# Exploring a nanobody interface with TreQ

The target is TreQ: MIMYEKFISTKEMLHRLIDDTDKEIIRYYTGKKVQISSELLEELELESEDDIVWTIYAVTVFDDCLFFDVEHGDDDLQDLEIDDLIFL

The starting nanobody, numbered sequentially along its chain, is: QVQLVESGGGLVQAGGSLRLSCAASGFTGYIRMVWWYRQAPGKEREWVAAIYVKSGKTWYADSVKGRFTISRDNAKNTVYLQMNSLKPEDTAVYYCNVRVNRKDGGSEAYWGQGTQVTVSA

Folding the sequences together gives this model.
Amino acid sequence: MIMYEKFISTKEMLHRLIDDTDKEIIRYYTGKKVQISSELLEELELESEDDIVWTIYAVTVFDDCLFFDVEHGDDDLQDLEIDDLIFL
Amino acid sequence: QVQLVESGGGLVQAGGSLRLSCAASGFTGYIRMVWWYRQAPGKEREWVAAIYVKSGKTWYADSVKGRFTISRDNAKNTVYLQMNSLKPEDTAVYYCNVRVNRKDGGSEAYWGQGTQVTVSA
């Protein structure tokens, strides 16, 4: 089967590629298990919780920067940068 | 008592400018990011801009890039959204939003009441 695209602007094609990349980044990280860095644990006064495993449930994709939301049970932490996380 | 108060909305003609403010008070922890959203009648709330407080780095939705600028004044604990070259499509209630990570390992989202921006043709 041959599929023809009659009117796709270069700009529309570039937007589709960017959107697809963002979706792949989100899919890759969502569900990953992480621990929280010692620096963030200290900032939040959670040093006694250093062995808790958190799950990434949301990813915000900016141009070249990612922010993560993580959860454990009924608790969550939001707007974390990649350096706040230790991937397992 | 935690409060977020937006101000600066109003009626403006297309091509005009407005500056919105989000004043935060009563927070006992650090705010990592401040977000601006907007919601037009009958539409879902959409993200507009964000600023990372520590570095001052900013991000914008494609629909507002080059026209809107988010900034902060740490002395007043206030974030601004400068809106230039306004279009009728920018008509919406504008909200600021912050998320605070609590000591008990949870988080809380705070929203202002919103400020109306109306752009006439």

All structures and binding effects here are computed rather than measured, and they could be mistaken.

## CDR3 and the neighbouring loops

Which way does affinity for TreQ move with the binder mutation N101V? Downward, by prediction, from the starting design, our first parent. Asn101 in CDR3 rests against target Leu77 and hydrogen-bonds to the backbone of target Gln78. Valine's side chain cannot make that bond, a plausible cost, though the mutant has no reliable bound model to inspect.

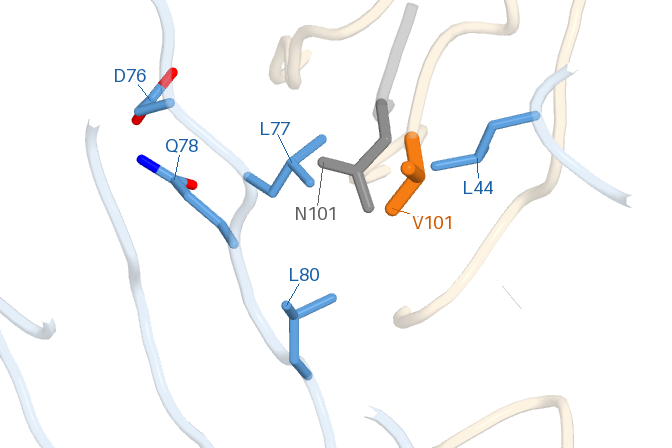
N101V near target Leu77 and Gln78, with the old side chain in gray, the new one in orange and target residues in blue. In every panel, a dashed line is a polar contact in that particular model; the text counts only contacts that most of the models share.

Suppose R99Q and K103R are introduced together: what happens to binding? It is expected to weaken. The parent's Arg99 forms a salt bridge with target Asp79, and its Lys103 with target Glu45. Glutamine removes the first charge, while arginine keeps the second. The mutant's placement is uncertain, and this pair alone cannot assign blame.

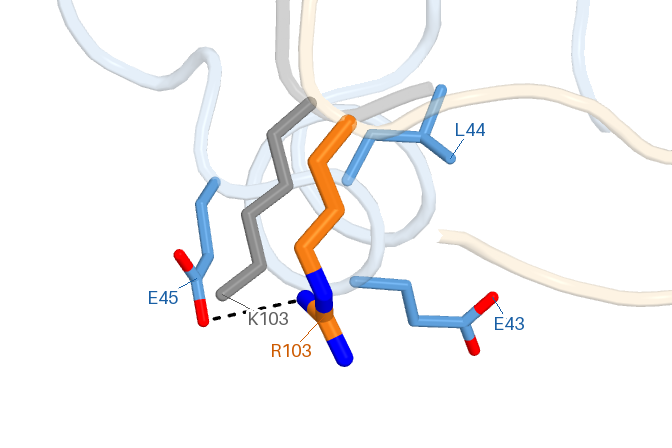
K103R beside target Glu43, Leu44 and Glu45.

Can you predict the effect of W59E with R99K on complex formation? It is predicted to be disfavoured. Binder Trp59, in CDR2, covers target Phe62, Cys65 and Phe67, a hydrophobic patch poorly suited to glutamate. Lysine keeps binder Arg99's charge but has less reach. Either change could matter, and the new contacts are unresolved.

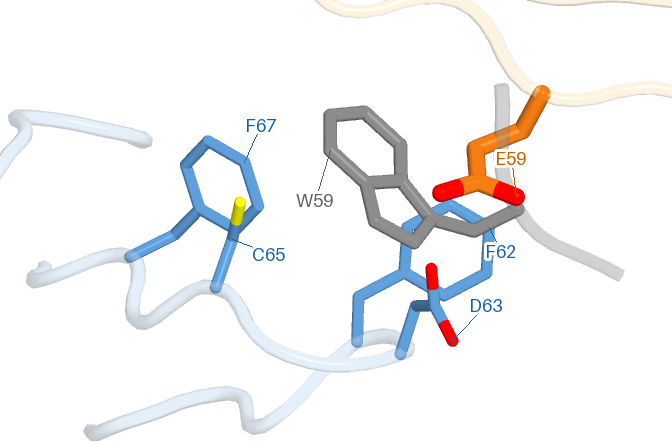
W59E beside target Phe62, Cys65 and Phe67.

Where does S107P take the affinity? Downward, in the calculation. Binder Ser107, in CDR3, hydrogen-bonds to target Asp76 through both backbone and side chain. Proline has neither a backbone NH nor a hydroxyl, so it probably disrupts this pairing, although no dependable structure confirms that.

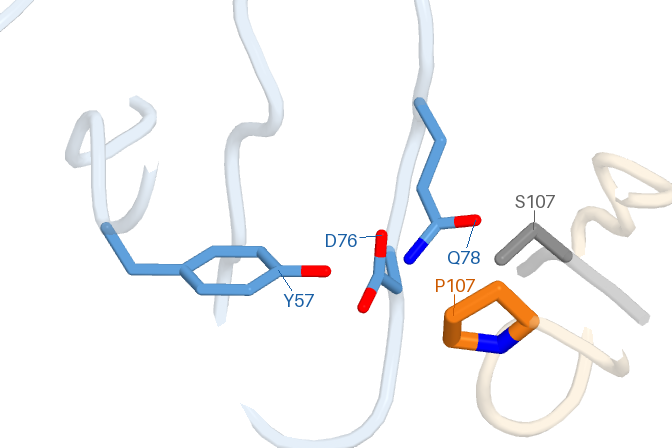
S107P near target Tyr57, Asp76 and Gln78.

If the binder carries R99T alone, what becomes of binding? It is predicted to weaken. Binder Arg99 lies along target Gln78 as it reaches target Asp79. Short, neutral threonine seems unable to fill that role, but the mutant cannot be placed with confidence.

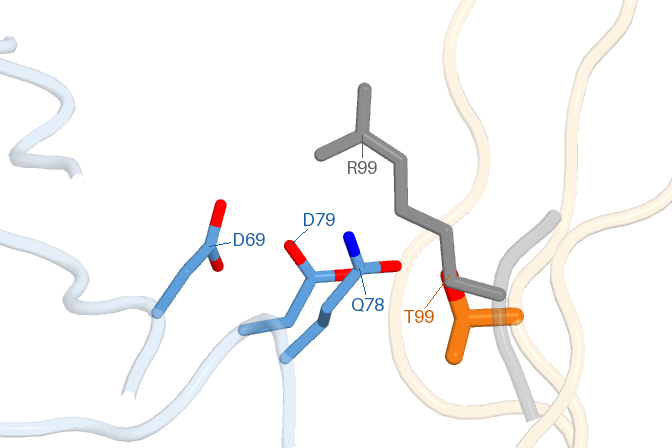
R99T laid onto the parent's pose, near target Asp69, Gln78 and Asp79.

How should R32Y with G105E affect complex formation? The prediction is unfavourable. Binder Arg32, in CDR1, forms salt bridges with target Glu43, Glu81 and Asp84, while binder Gly105 grazes target Asp75 and Asp76. Removing a positive charge and adding a negative one could each hurt near so many acids. No trustworthy model shows where the new side chains settle.

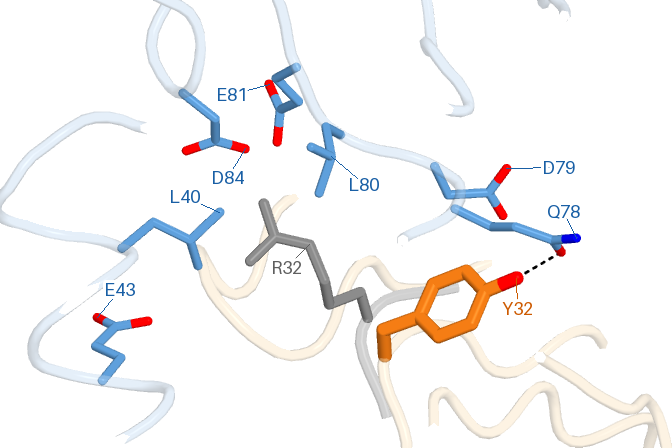
R32Y among target Glu43, Asp79, Glu81 and Asp84.

In which direction do R99Y and N101V move affinity? Steeply downward, according to the prediction. The binder gives up the side chains that bond to target Asp79 and the backbone of target Gln78. The resulting geometry is unclear, but the drop exceeds that of N101V alone, suggesting that R99Y adds to the damage.

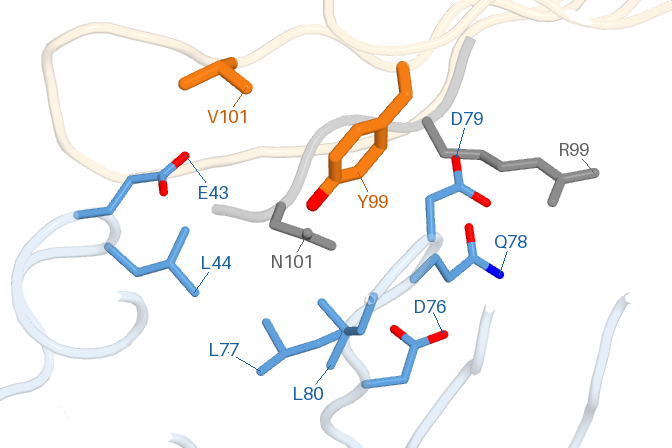
R99Y and N101V laid onto the parent's pose, near target Leu77, Gln78 and Asp79.

Suppose M33Y and G106R go in: how does binding respond? It is computed to weaken. Binder Met33, in CDR1, nestles against target Phe62, Phe67 and Asp79, and binder Gly106 skims target Asp75 to Leu77. Both mutations add bulk, and losing glycine restricts the backbone. Without a credible bound structure, the cause stays open.

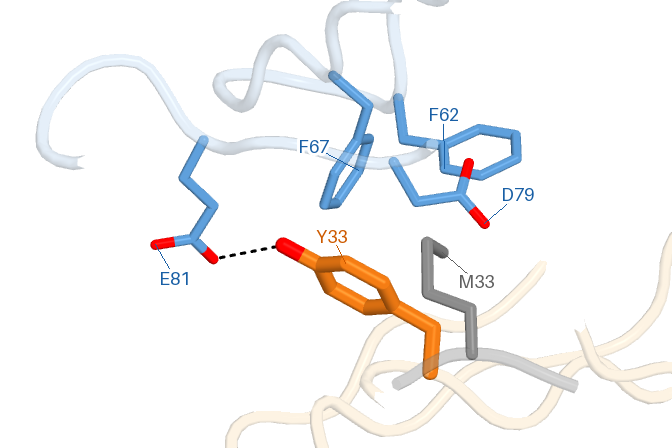
M33Y near target Phe62, Phe67 and Asp79.

What would you predict for complex formation with K103R alone? It is predicted to be about the same, and the parent stays. Like lysine, arginine lies against target Glu45 and forms a salt bridge with it, so either positive residue seems to serve. This points to R99Q as the likely problem in the earlier pair.

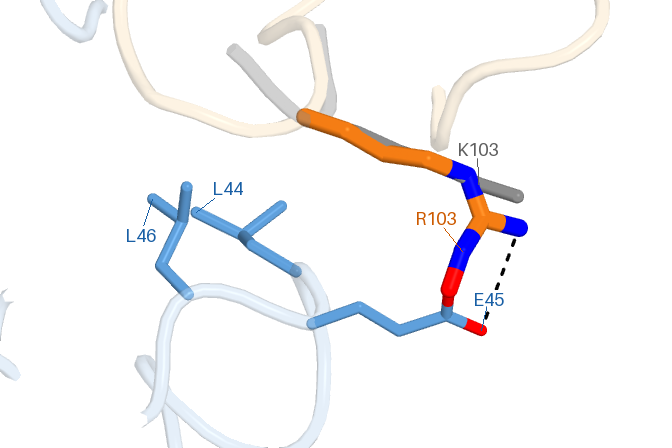
K103R beside target Leu44, Glu45 and Leu46.

Which way does affinity go with Y52L and S107R? The modelled affinity falls. Binder Tyr52, in CDR2, contacts target Phe67 and hydrogen-bonds to target Glu81, and leucine has neither its ring nor its hydroxyl. Arginine also replaces the small binder serine that bonds to target Asp76. Either could be costly, but the mutant's contacts are too uncertain to read.

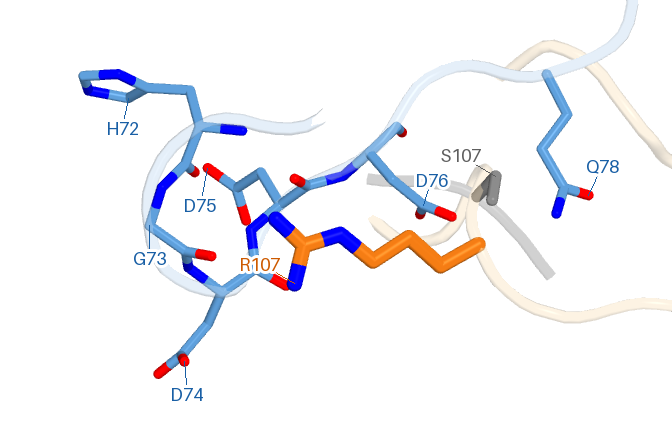
S107R laid onto the parent's pose, near target Asp74, Asp75, Asp76 and Gln78.

What happens to binding if R99F is introduced? It is expected to weaken. Phenylalanine offers bulk that might lie against target Gln78, but no charge for target Asp79. No reliable complex emerges, yet the result suggests that size alone cannot replace binder Arg99.

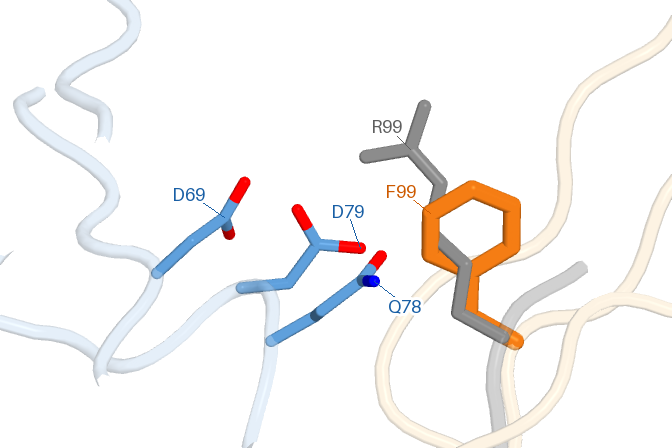
R99F near target Asp69, Gln78 and Asp79.

## The CDR3 tip and the target's aromatic patch

What is the outlook for complex formation with D104G? It is predicted to be favoured, and this mutant becomes the parent. Binder Asp104 only brushes target Leu46 and Asp75. Glycine makes a backbone-to-backbone hydrogen bond with target Leu44, which binder Lys103 now touches too. Its flexibility may let the loop settle closer, and shedding a negative charge may ease repulsion.

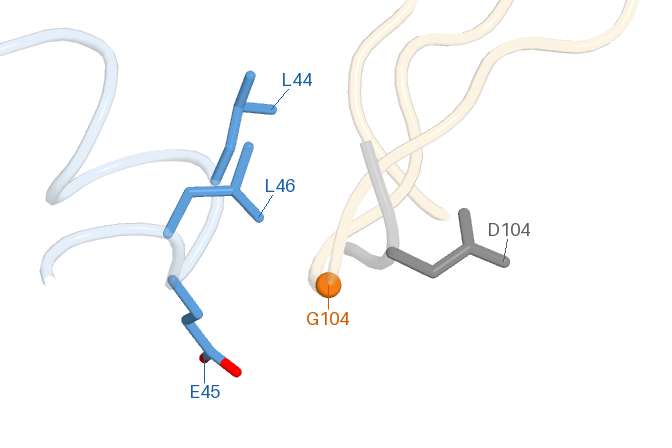
D104G beside target Leu44, Glu45 and Leu46.

Where does M33F send the affinity? Upward, by prediction, so it joins D104G in the parent. Phenylalanine meets the same target residues as methionine: Phe62, Phe67 and Asp79. A rigid, nonpolar ring plausibly fits the aromatic pair better. Nearby, binder Tyr52 switches its hydrogen bond from target Glu81 to the backbone of target Asp79, binder Lys54 settles against target Glu81, and binder Arg32 loses its salt bridge to target Glu43.

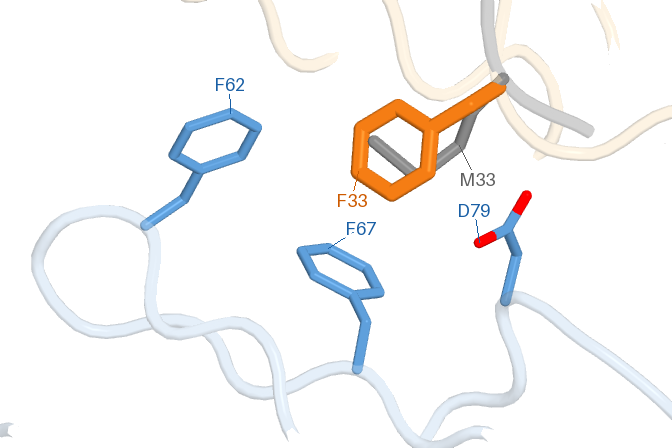
M33F with target Phe62, Phe67 and Asp79.

## The target strand around Gln78

Suppose this parent receives R99N and N101D: what happens to binding? It is predicted to weaken sharply. Binder Asn99 still hydrogen-bonds to target Gln78, but loses the salt bridges that arginine makes here with target Asp69 and Asp79. Binder Asp101 keeps asparagine's contacts with target Leu77 and Gln78 while bringing negative charge to an acidic strand. Binder Arg32 also parts from target Asp84. Charge is a likely explanation, though each mutation's share is unknown.

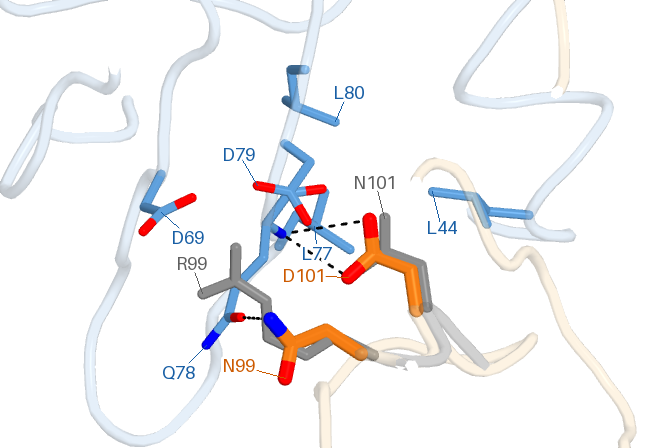
R99N and N101D near target Asp69, Leu77, Gln78 and Asp79.

How do you expect S107D to affect complex formation? It is computed to be disfavoured. Binder Ser107's hydrogen bonds to target Asp76 vanish, and aspartate instead contacts target Leu77 and bonds to the backbone of target Gln78. Binder Arg99 also loses its hold on target Asp69 and Gln78. Repulsion between the aspartates may be displacing the loop.

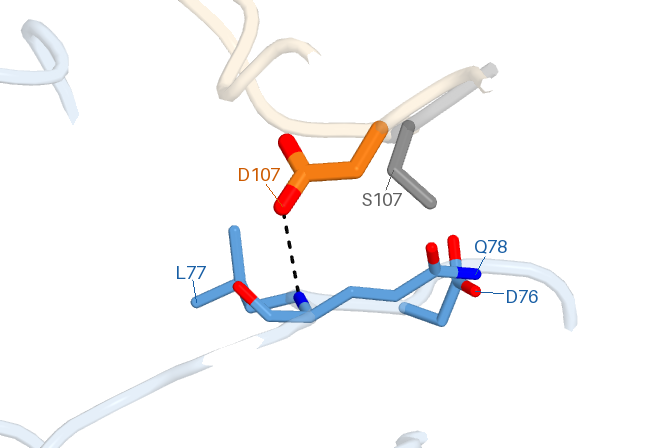
S107D beside target Asp76, Leu77 and Gln78.

## The target helix around Leu44

Which direction does affinity take with Y30L and R102F? Upward, in the prediction, and both mutations pass into the parent. Binder Leu30, in CDR1, sits against target Glu43 and Leu44 just as tyrosine does. Binder Phe102, like the arginine it replaces, hardly reaches target Leu44. Elsewhere, binder Ala50 gains contact with target Phe62, and binder Ser107 a hydrogen bond to target Gln78. The local contacts do not explain the gain, and neither mutation can claim it alone.

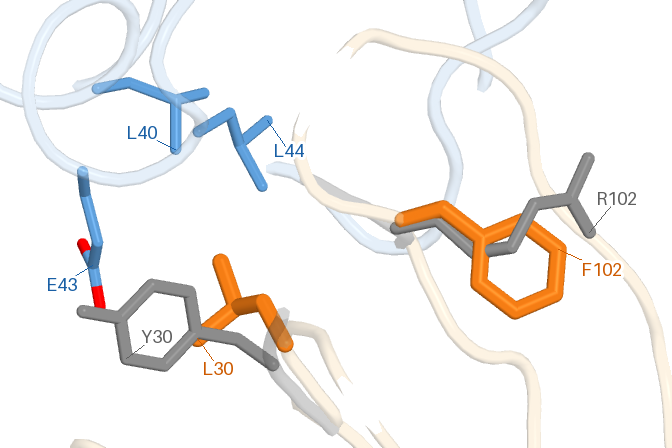
Y30L and R102F near target Leu40, Glu43 and Leu44.

If L30P and K103I are introduced, how does binding fare? It is expected to be far weaker. Both new side chains keep their packing partners, but binder Ile103 cannot form lysine's salt bridge with target Glu45, and proline may strain CDR1. The earlier tolerance of K103R fits a need for positive charge, though this pair does not isolate it.

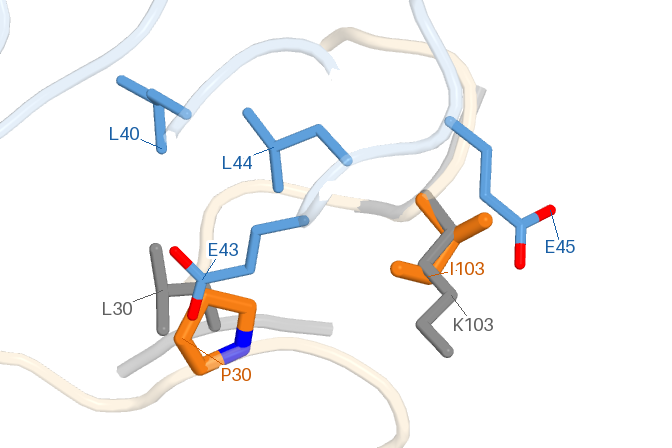
L30P and K103I near target Glu43, Leu44 and Glu45.

## CDR2 and CDR3 along the target's strands

What does Y52T do to complex formation? It is predicted to be strongly disfavoured. Binder Tyr52 leans on target Phe67 and hydrogen-bonds to the backbone of target Asp79, whereas threonine makes no lasting contact. Binder Phe33 also loses target Phe62, and binder Lys54 loses its salt bridge with target Glu81. The tyrosine appears to support its neighbours as well as making contacts of its own.

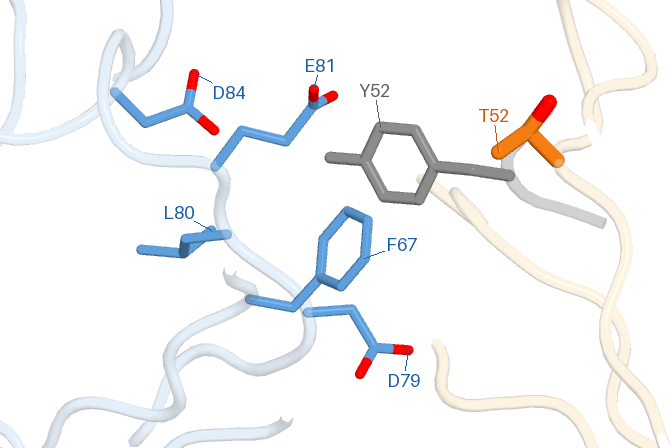
Y52T near target Phe67, Asp79 and Glu81.

Which way does affinity move with S107R alone? Downward, by prediction. Arginine hydrogen-bonds to target Tyr57 and Gln78 but gives up serine's bonds to target Asp76. Binder Asn101, Lys103 and Gly104 all lose touch with target Leu44, suggesting that the long side chain shifts the loop. Even on an acidic target, added positive charge seems to need room.

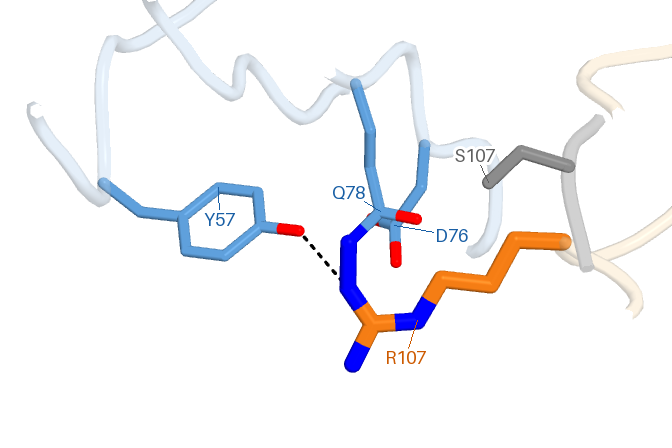
S107R near target Tyr57, Asp76 and Gln78.

## The whole interface

The best design carries Y30L, M33F, R102F and D104G, and is predicted to bind far better than the starting nanobody.

Its sequence is: QVQLVESGGGLVQAGGSLRLSCAASGFTGLIRFVWWYRQAPGKEREWVAAIYVKSGKTWYADSVKGRFTISRDNAKNTVYLQMNSLKPEDTAVYYCNVRVNFKGGGSEAYWGQGTQVTVSA

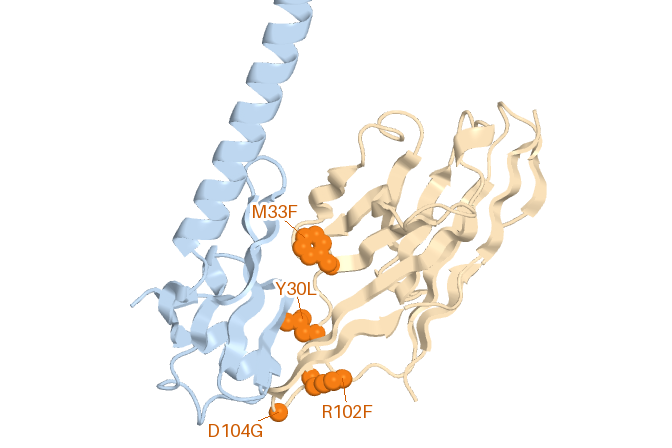
The final complex, with TreQ in pale blue, the binder in pale orange and the side chains that differ from the start as orange spheres.

Over TreQ's Phe62 and Phe67, the predictions favour aromatic side chains: binder Phe33, Tyr52 and Trp59, with framework Trp35 and Trp47 alongside. Single mutations support the choices at 33 and 52, while the case for Trp59 rests on its contacts and a double mutant.

Around that patch, they favour well-placed positive charge. Binder Arg99 pairs with target Asp69 and Asp79, and every mutant that replaces it fares worse. Lysine or arginine at binder position 103 suits target Glu45, and binder Arg32 and Lys54 meet target Asp84 and Glu81, respectively.

In CDR3, they also favour small residues that allow close hydrogen bonding: binder Asn101 for the backbone of target Gln78, binder Gly104 for the backbone of target Leu44, and binder Ser107 for target Asp76. Binder Leu30 and Phe102 are supported only as a pair.

The predictions argue against shrinking binder Tyr52, stripping the positive charges, adding acids to CDR3, or trading binder Ser107 for proline or a charged residue.